Substitutions in a minibinder against an Imm51 family immunity protein

The starting design is a helical, 77-residue minibinder that sets helices 1 and 4 against a bacterial Imm51 family immunity protein. All structures and binding effects here are computed, not measured, and may be mistaken.

Target: CIWGVMKIETYKPFFVNYDDGDEGTLNLYDWDMESRVSVFESLGREGSGYDWDAIARLLASKMGSEKSRSLHFNSEAGMLSVYGPPEILLVLAEKLHNVFCDEQEIASCVSAMGAA

Starting design: MSADEAALELLRRILNYIADRLSPDEILSFASADEFADRYLDEIQRVFGPENVSRRDVIMAYYLLRQKYQREAWKAQ

Predicted complex (target, then binder):
Amino acid sequence: CIWGVMKIETYKPFFVNYDDGDEGTLNLYDWDMESRVSVFESLGREGSGYDWDAIARLLASKMGSEKSRSLHFNSEAGMLSVYGPPEILLVLAEKLHNVFCDEQEIASCVSAMGAA
Amino acid sequence: MSADEAALELLRRILNYIADRLSPDEILSFASADEFADRYLDEIQRVFGPENVSRRDVIMAYYLLRQKYQREAWKAQ
């Protein structure tokens, strides 16, 4: 089986999948974005995968340039998608989870994106 | 086995089911995850139980396979 060794770890609603010794993928899907759309709309944003991509890029930038450059962003309106080393993706997923779970953190990230 | 572990194992079984039936080229040929789900949801639900597999599970499985095959295509350059 192609997928017999794939690992999946979650920081709800984000998940990271990877094979040993290979790059992984961090995802957030549009059905899990819905609960936060009103928060983003109150801040003048759509709350789509592009907004979560921007937040992910902001959080990654705080991890240092070498780690940030190891990440590849391939998001769509309906899906946040980031490729990279699993160890780095897991750290990013935990940070994203903390932002997702706290509307004030979402607002803080959106504010920082506008100031940058 | 915990409920979370059972859900992940089911997702792996769905992934392997799809991978055994469709080639990478066929997976990459779909225009969208919705197109894939429209085609295969009923079949996958019959195999694994409609109470066990949602449309979202099928879409997730499709995206995971597509992303894996896209990465593999890049590495083959």
């Amino acid at each position: 089986c192609i997928w017999g060794v794939m690992k999946i770890e979650t920081y709800k609603p984000f998940f990271v999948n990877y094979d040993d010794g290979d790059e992984g993928t961090l995802n957030l899907y549009d059905w899990d974005m819905e609960s936060r759309v009103s928060v983003f709309e109150s801040l003048g944003r759509e709350g789509s995968g592009y907004d979560w991509d921007a937040i992910a890029r902001l959080l990654a930038s705080k991890m240092g340039s070498e780690k940030s450059r190891s990440l590849h962003f391939n998001s769509e309106a309906g899906m946040l998608s980031v490729y990279g080393p699993p160890e780095i993706l897991l750290v990013l997923a935990e940070k994203l989870h903390n932002v997702f779970c706290d509307e004030q953190e979402i607002a803080s990230c959106v504010s920082a994106m506008g100031a940058a | 086995m915990s409920a979370d572990e059972a859900a992940l194992e089911l997702l792996r079984r769905i992934l392997n089911y799809i991978a055994d039936r469709l080639s990478p080229d066929e997976i990459l040929s779909f225009a969208s995850a919705d197109e894939f789900a429209d085609r295969y949801l009923d079949e996958i639900q019959r195999v694994f139980g409609p109470e066990n597999v949602s449309r979202r599970d099928v879409i997730m499985a499709y995206y995971l396979l597509r992303q894996k095959y896209q990465r593999e295509a890049w590495k083959a350059q």

On binder helix 1, L8 rests on target I8, L15 covers target W3 and M6, and R12 and N16 hydrogen-bond to the target backbone. On helix 4, R56, I59, M60, Y63 and L64 spread over target F15, Y29 and W31, while L65 and K68 meet target W3. Binder Q67 and R71 add hydrogen bonds, and K68 and K75 pair with target D19 and D22. This design is the first incumbent.

N16W with A19V is evaluated, and the variant is predicted to bind about as tightly as the incumbent. W16 still lies against target C1 and W3 but loses the backbone hydrogen bond, while V19 reaches target I2. Added nonpolar contact may offset the lost bond. Neither substitution is kept.

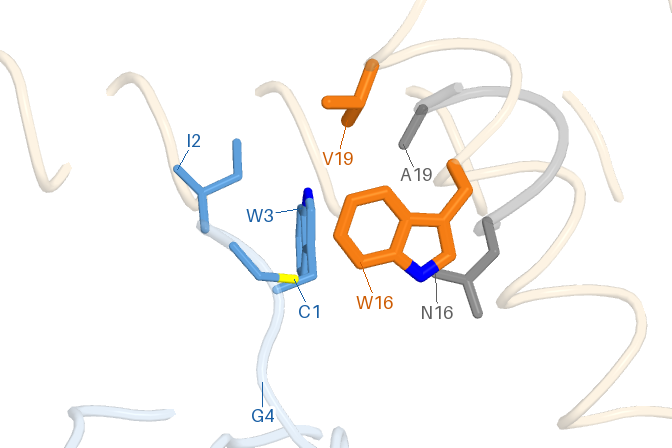
N16W and A19V near target C1, I2 and W3, with old side chains gray, new ones orange and target residues blue. Here and below, any dashes link polar atoms that lie close in one sampled model; some don't hold up in repeat predictions, and the text doesn't count them.

L8Y with K68Y is likely neutral for binding and is set aside. Y8 adds contact with target F15 and a hydrogen bond to target T10. Y68 keeps target W3 but gives up target I2 and D19, so gains and losses may cancel.

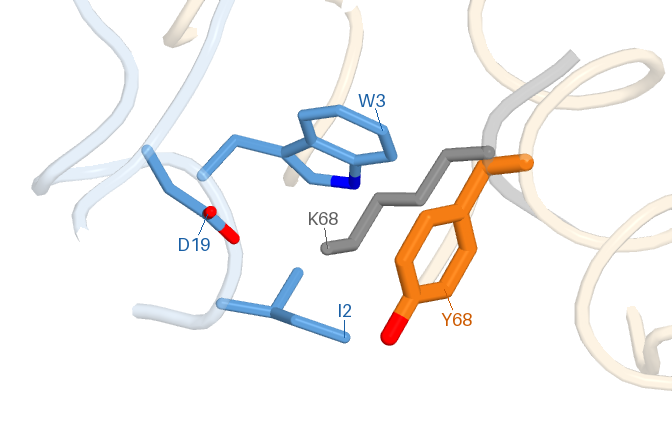
K68Y beside target I2, W3 and D19.

Once L15I and A19D are in place, modelled binding is about as before, and the incumbent stands. The branched I15 holds target W3 but not M6. The new aspartate only grazes the target, which may be why its charge is tolerated.

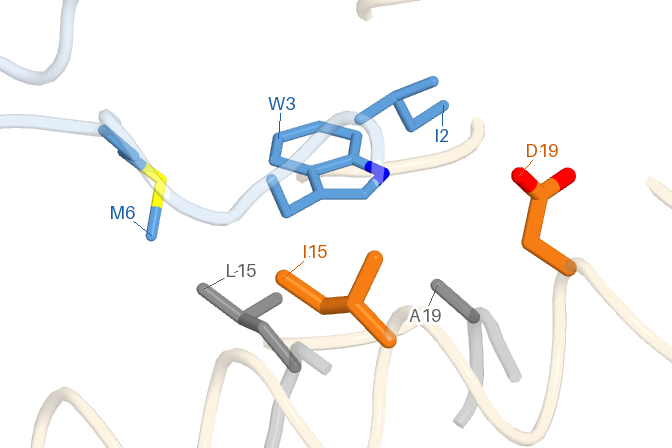
L15I and A19D with target I2, W3 and M6.

After R12D and I59M, the binder is expected to bind much as before, so neither is kept. The short D12 loses the hydrogen bond to the target M6 backbone, and M59 takes over the contact with target W31. That bond appears dispensable in this setting.

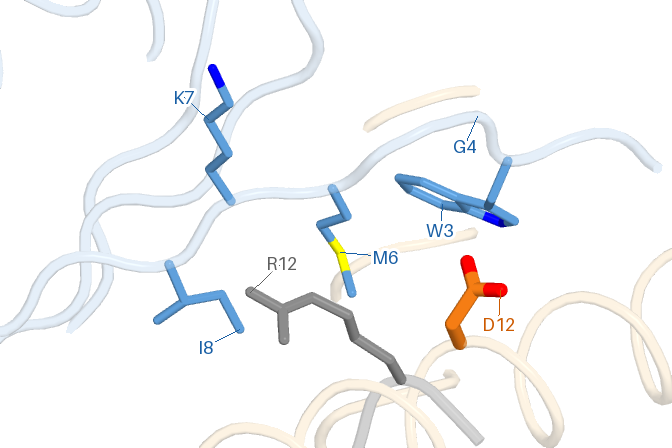
R12D near target W3, G4 and M6.

Calculations indicate that A19S with K68G is roughly neutral toward complex formation, leaving the incumbent unchanged. Glycine removes the lysine's nonpolar contacts and its salt bridge to target D19, and S19 only brushes target W3. Binder R12 settles against target W3 and G4, perhaps compensating.

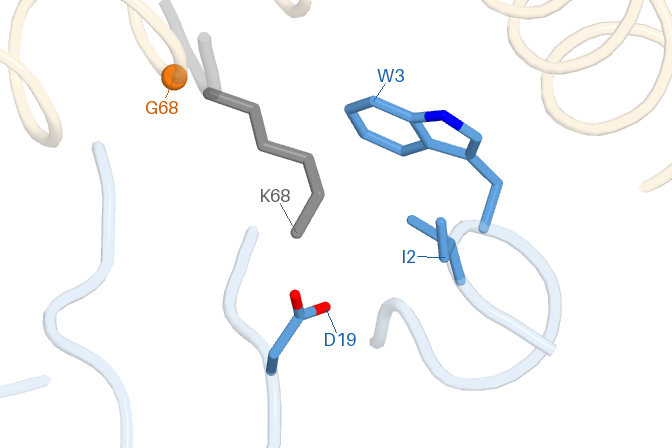
K68G with target I2, W3 and D19.

M60Q is evaluated alone, and the variant is a tighter predicted binder, becoming the incumbent. Methionine touches target F15, Y29 and W31, whereas glutamine keeps only Y29 here, though later models also place it on W31. An amide may suit this spot beside the rings, but the contacts do not explain the gain.

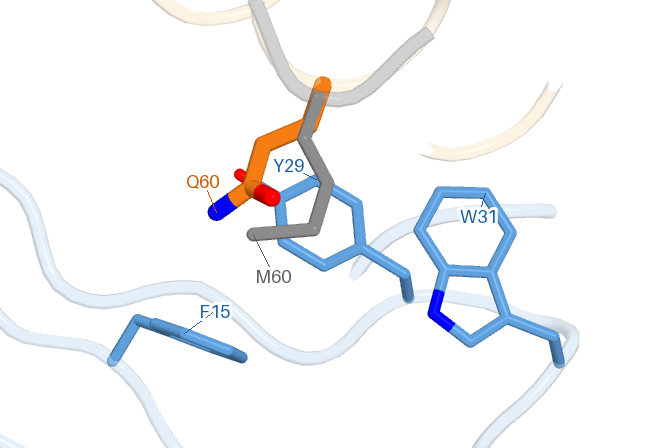
M60Q among target F15, Y29 and W31.

D4E with L8H is predicted to be strongly beneficial for binding, and both are carried forward. D4 has no stable partner, but glutamate, one carbon longer, hydrogen-bonds to target T10. H8 stays on target I8. Binder L11 gains target F15 and binder R12 gains target W3 and G4, although the K68 salt bridge goes. Helix 1 seems better seated, with neither substitution separately creditable.

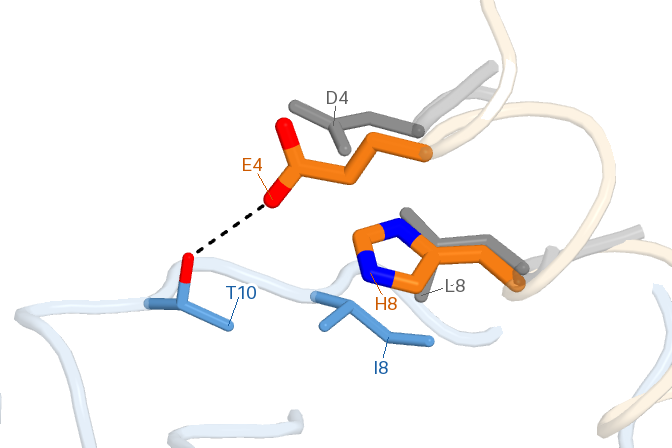
D4E and L8H beside target I8 and T10.

Once H8Y, R12M and Q67V are introduced, modelled binding is far looser, and the variant is dropped. M12 loses the bond to the target M6 backbone, though Y8 makes one there. V67 cannot replace glutamine's hydrogen bonds to target N27 and S81, and binder E4 releases target T10. The accumulated polar losses are a plausible cause.

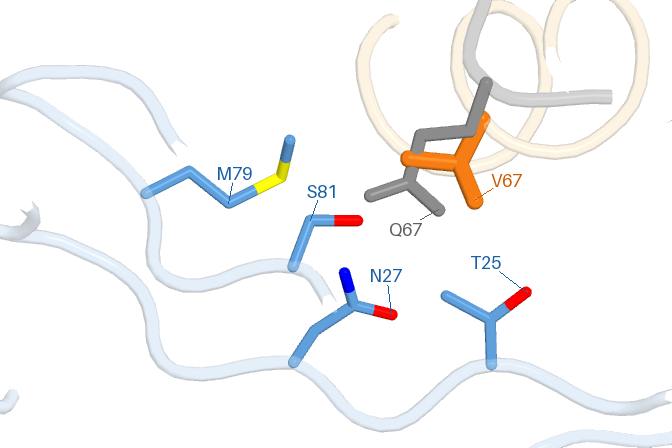
Q67V with target T25, N27, M79 and S81.

After L64Q, K68S and R71A, the binder is expected to bind far more loosely, so the incumbent stays. Q64 trades leucine's contacts with target W3 and F15 for hydrogen bonds to target N17, T25, N27 and Y29. S68 leaves target W3, and A71 loses the bond to target T25. The new bonds may not repay the cost of burying an amide and uncovering aromatic rings.

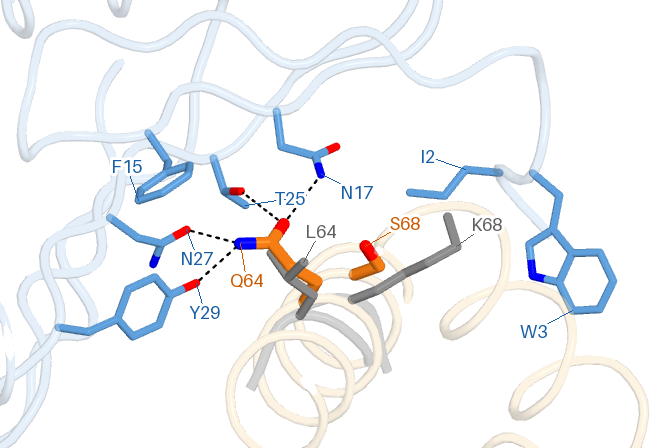
L64Q and K68S near target W3, F15, N17, T25, N27 and Y29.

Calculations indicate that R56K is about neutral toward complex formation, and it is not retained. Lysine lies on target W31 as arginine does, suggesting that either long, positive side chain can serve against this ring.

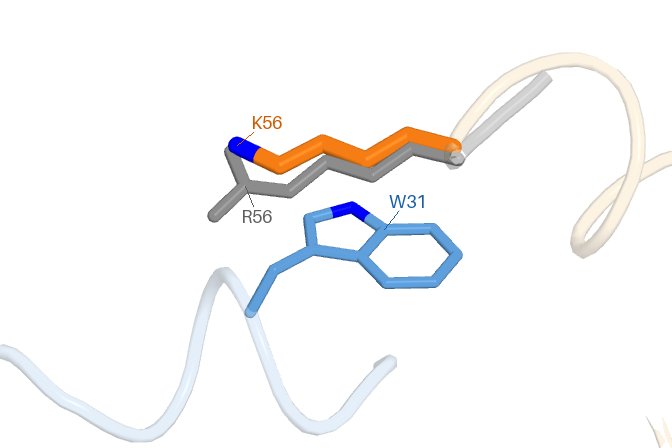
R56K beside target W31.

L64Y with L65H is evaluated, and the variant is a far looser predicted binder, so it is discarded. Y64 shifts from target W3 and F15 to M6 and N17, and H65 loses its hold on target W3. Binder R12 and N16 lose interactions with that tryptophan too, suggesting that larger or more polar residues disturb the fit around it.

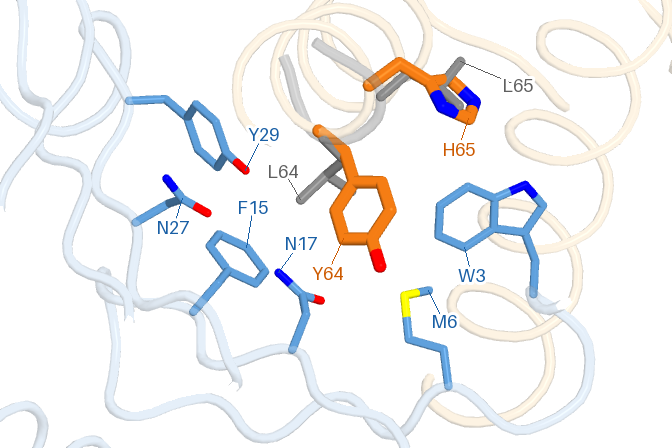
L64Y and L65H with target W3, M6, F15 and N17.

K68E is likely neutral for binding and is not kept. Glutamate still leans on target W3, and binder R71 gains a salt bridge to target E23. The charge at position 68 seems to matter little.

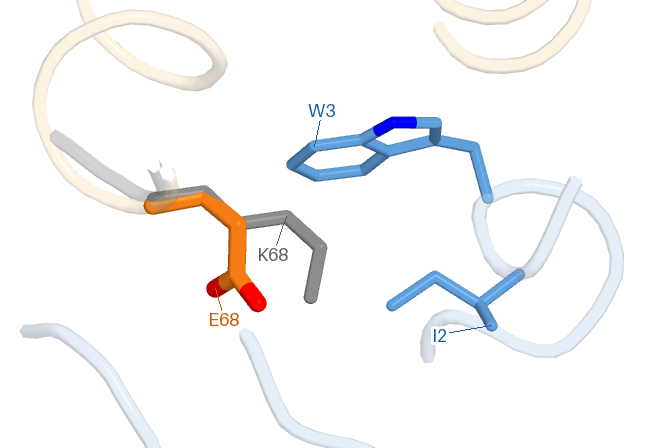
K68E near target I2 and W3.

Once Q60P, L64V and Q67S are made, modelled binding is far looser, and the incumbent remains. P60 keeps target Y29 and W31, but proline may distort helix 4. The smaller V64 loses target F15, and S67 no longer bonds to target N27 and S81. Any of these could contribute.

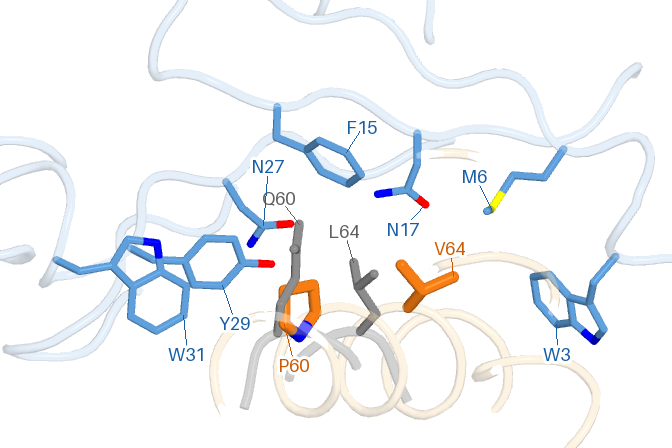
Q60P and L64V with target W3, F15, N17, Y29 and W31.

After I59Q and Y63D, the binder is expected to bind far more loosely, and both are dropped. Q59 scarcely reaches target W31. D63 still touches target Y29 and M79, but puts a small charged group where a ring met aromatic and nonpolar surface, probably a poor exchange.

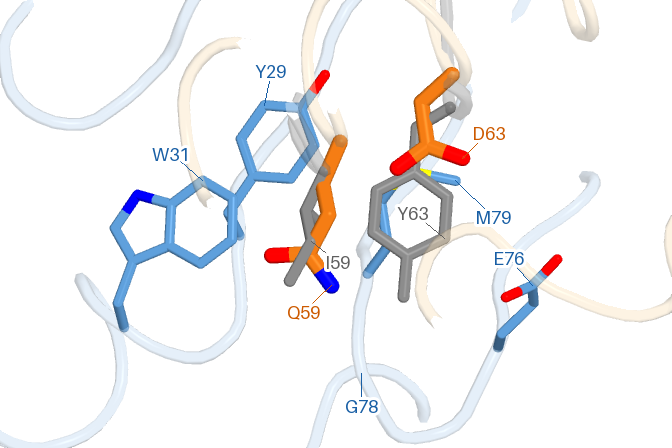
I59Q and Y63D near target Y29, W31 and M79.

Calculations indicate that L65I with R66M disfavors complex formation, so the incumbent holds. I65 preserves contact with target W3, while M66 loses the salt bridge that arginine makes with target E76. The missing charge pair is the more visible explanation, though isoleucine's shape may also matter.

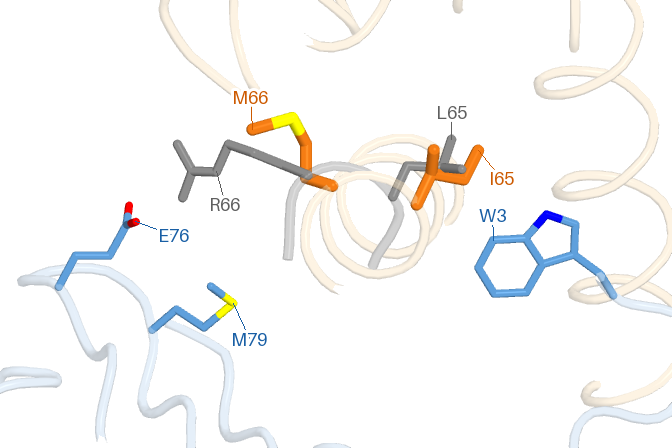
L65I and R66M with target W3, E76 and M79.

A19M with R56Y is evaluated, and the variant is a looser predicted binder that is not kept. M19 reaches target W3 and Y56 stays on target W31, but binder L15 comes off target M6 and binder L64 off target W3. The added bulk may displace existing contacts.

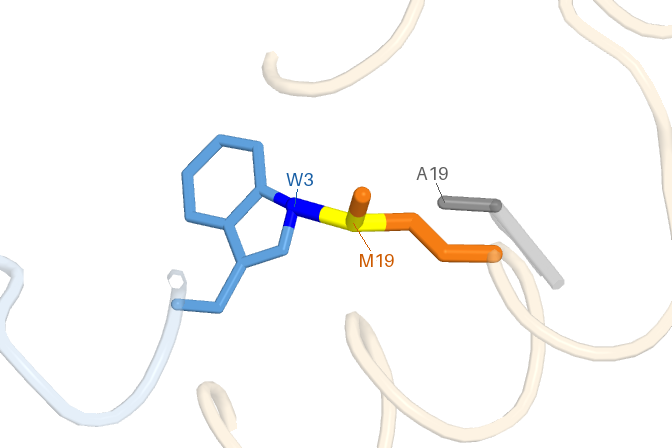
A19M beside target W3.

R12L with Y69L is predicted to be strongly detrimental to binding and is rejected. L12 touches target M6 but gives up the backbone bond there and the contacts with target W3 and G4. Binder N16 also loses its backbone bond. Position 69 has no lasting target contact either way, so any effect there is probably indirect, perhaps through the binder's fold.

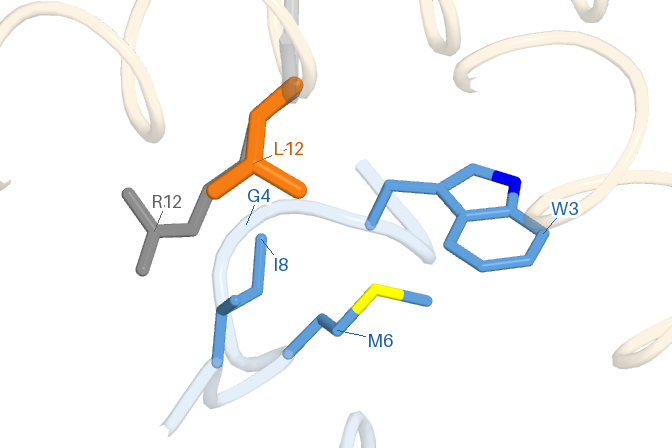
R12L near target W3, G4 and M6.

Once N16Q, I59H and Q70E are in place, modelled binding is tighter, and this variant becomes the incumbent. The longer Q16 hydrogen-bonds to the backbone of target C1 as well as W3. H59 keeps target W31, which binder Y63 now also touches, and binder K68 regains target D19. E70 loses a hydrogen bond to target N74. The added backbone bond may help, but the three effects are not separated.

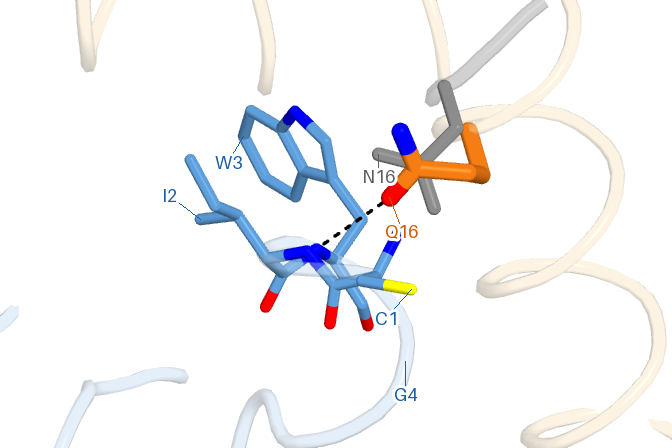
N16Q with target C1, I2, W3 and G4.

The best design carries D4E, L8H, N16Q, I59H, M60Q and Q70E. It is predicted to bind far better than the start, with a confidently modelled interface.

Final design: MSAEEAAHELLRRILQYIADRLSPDEILSFASADEFADRYLDEIQRVFGPENVSRRDVHQAYYLLRQKYEREAWKAQ

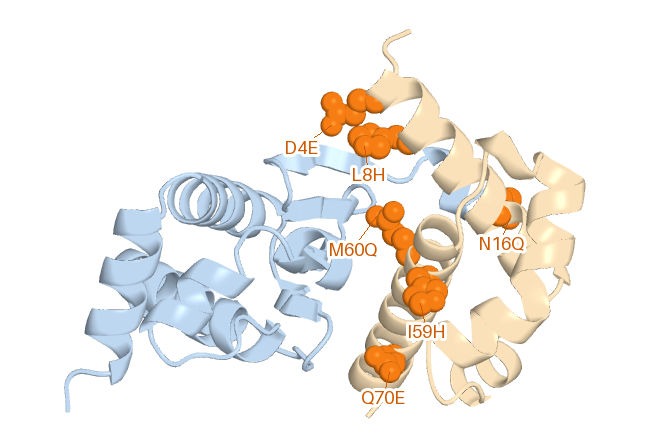
The whole final complex, with the target pale blue, the binder pale orange and side chains changed from the start as orange spheres.

The predictions favor a binder that covers this target's aromatic residues and anchors the edges with polar bonds. At the center, they favor leucines at binder positions 11, 15, 64 and 65 around target W3, M6 and F15, and Y63 over target Y29 and M79. Near target Y29 and W31, glutamine is preferred to methionine at 60, histidine fits at 59, and arginine or lysine serves at 56. The favored polar pairings are binder E4 with target T10, binder R12 and Q16 with the target's N-terminal backbone, binder R66 with target E76, and binder Q67 with target N27 and S81, alongside binder H8 on target I8.

Binder position 68 is permissive, and 19 accepts small residues. The predictions argue against replacing L64, putting proline at 60 or aspartate at 63, shortening Q67, or making 12 or 66 nonpolar, although each warning rests on variants with several substitutions.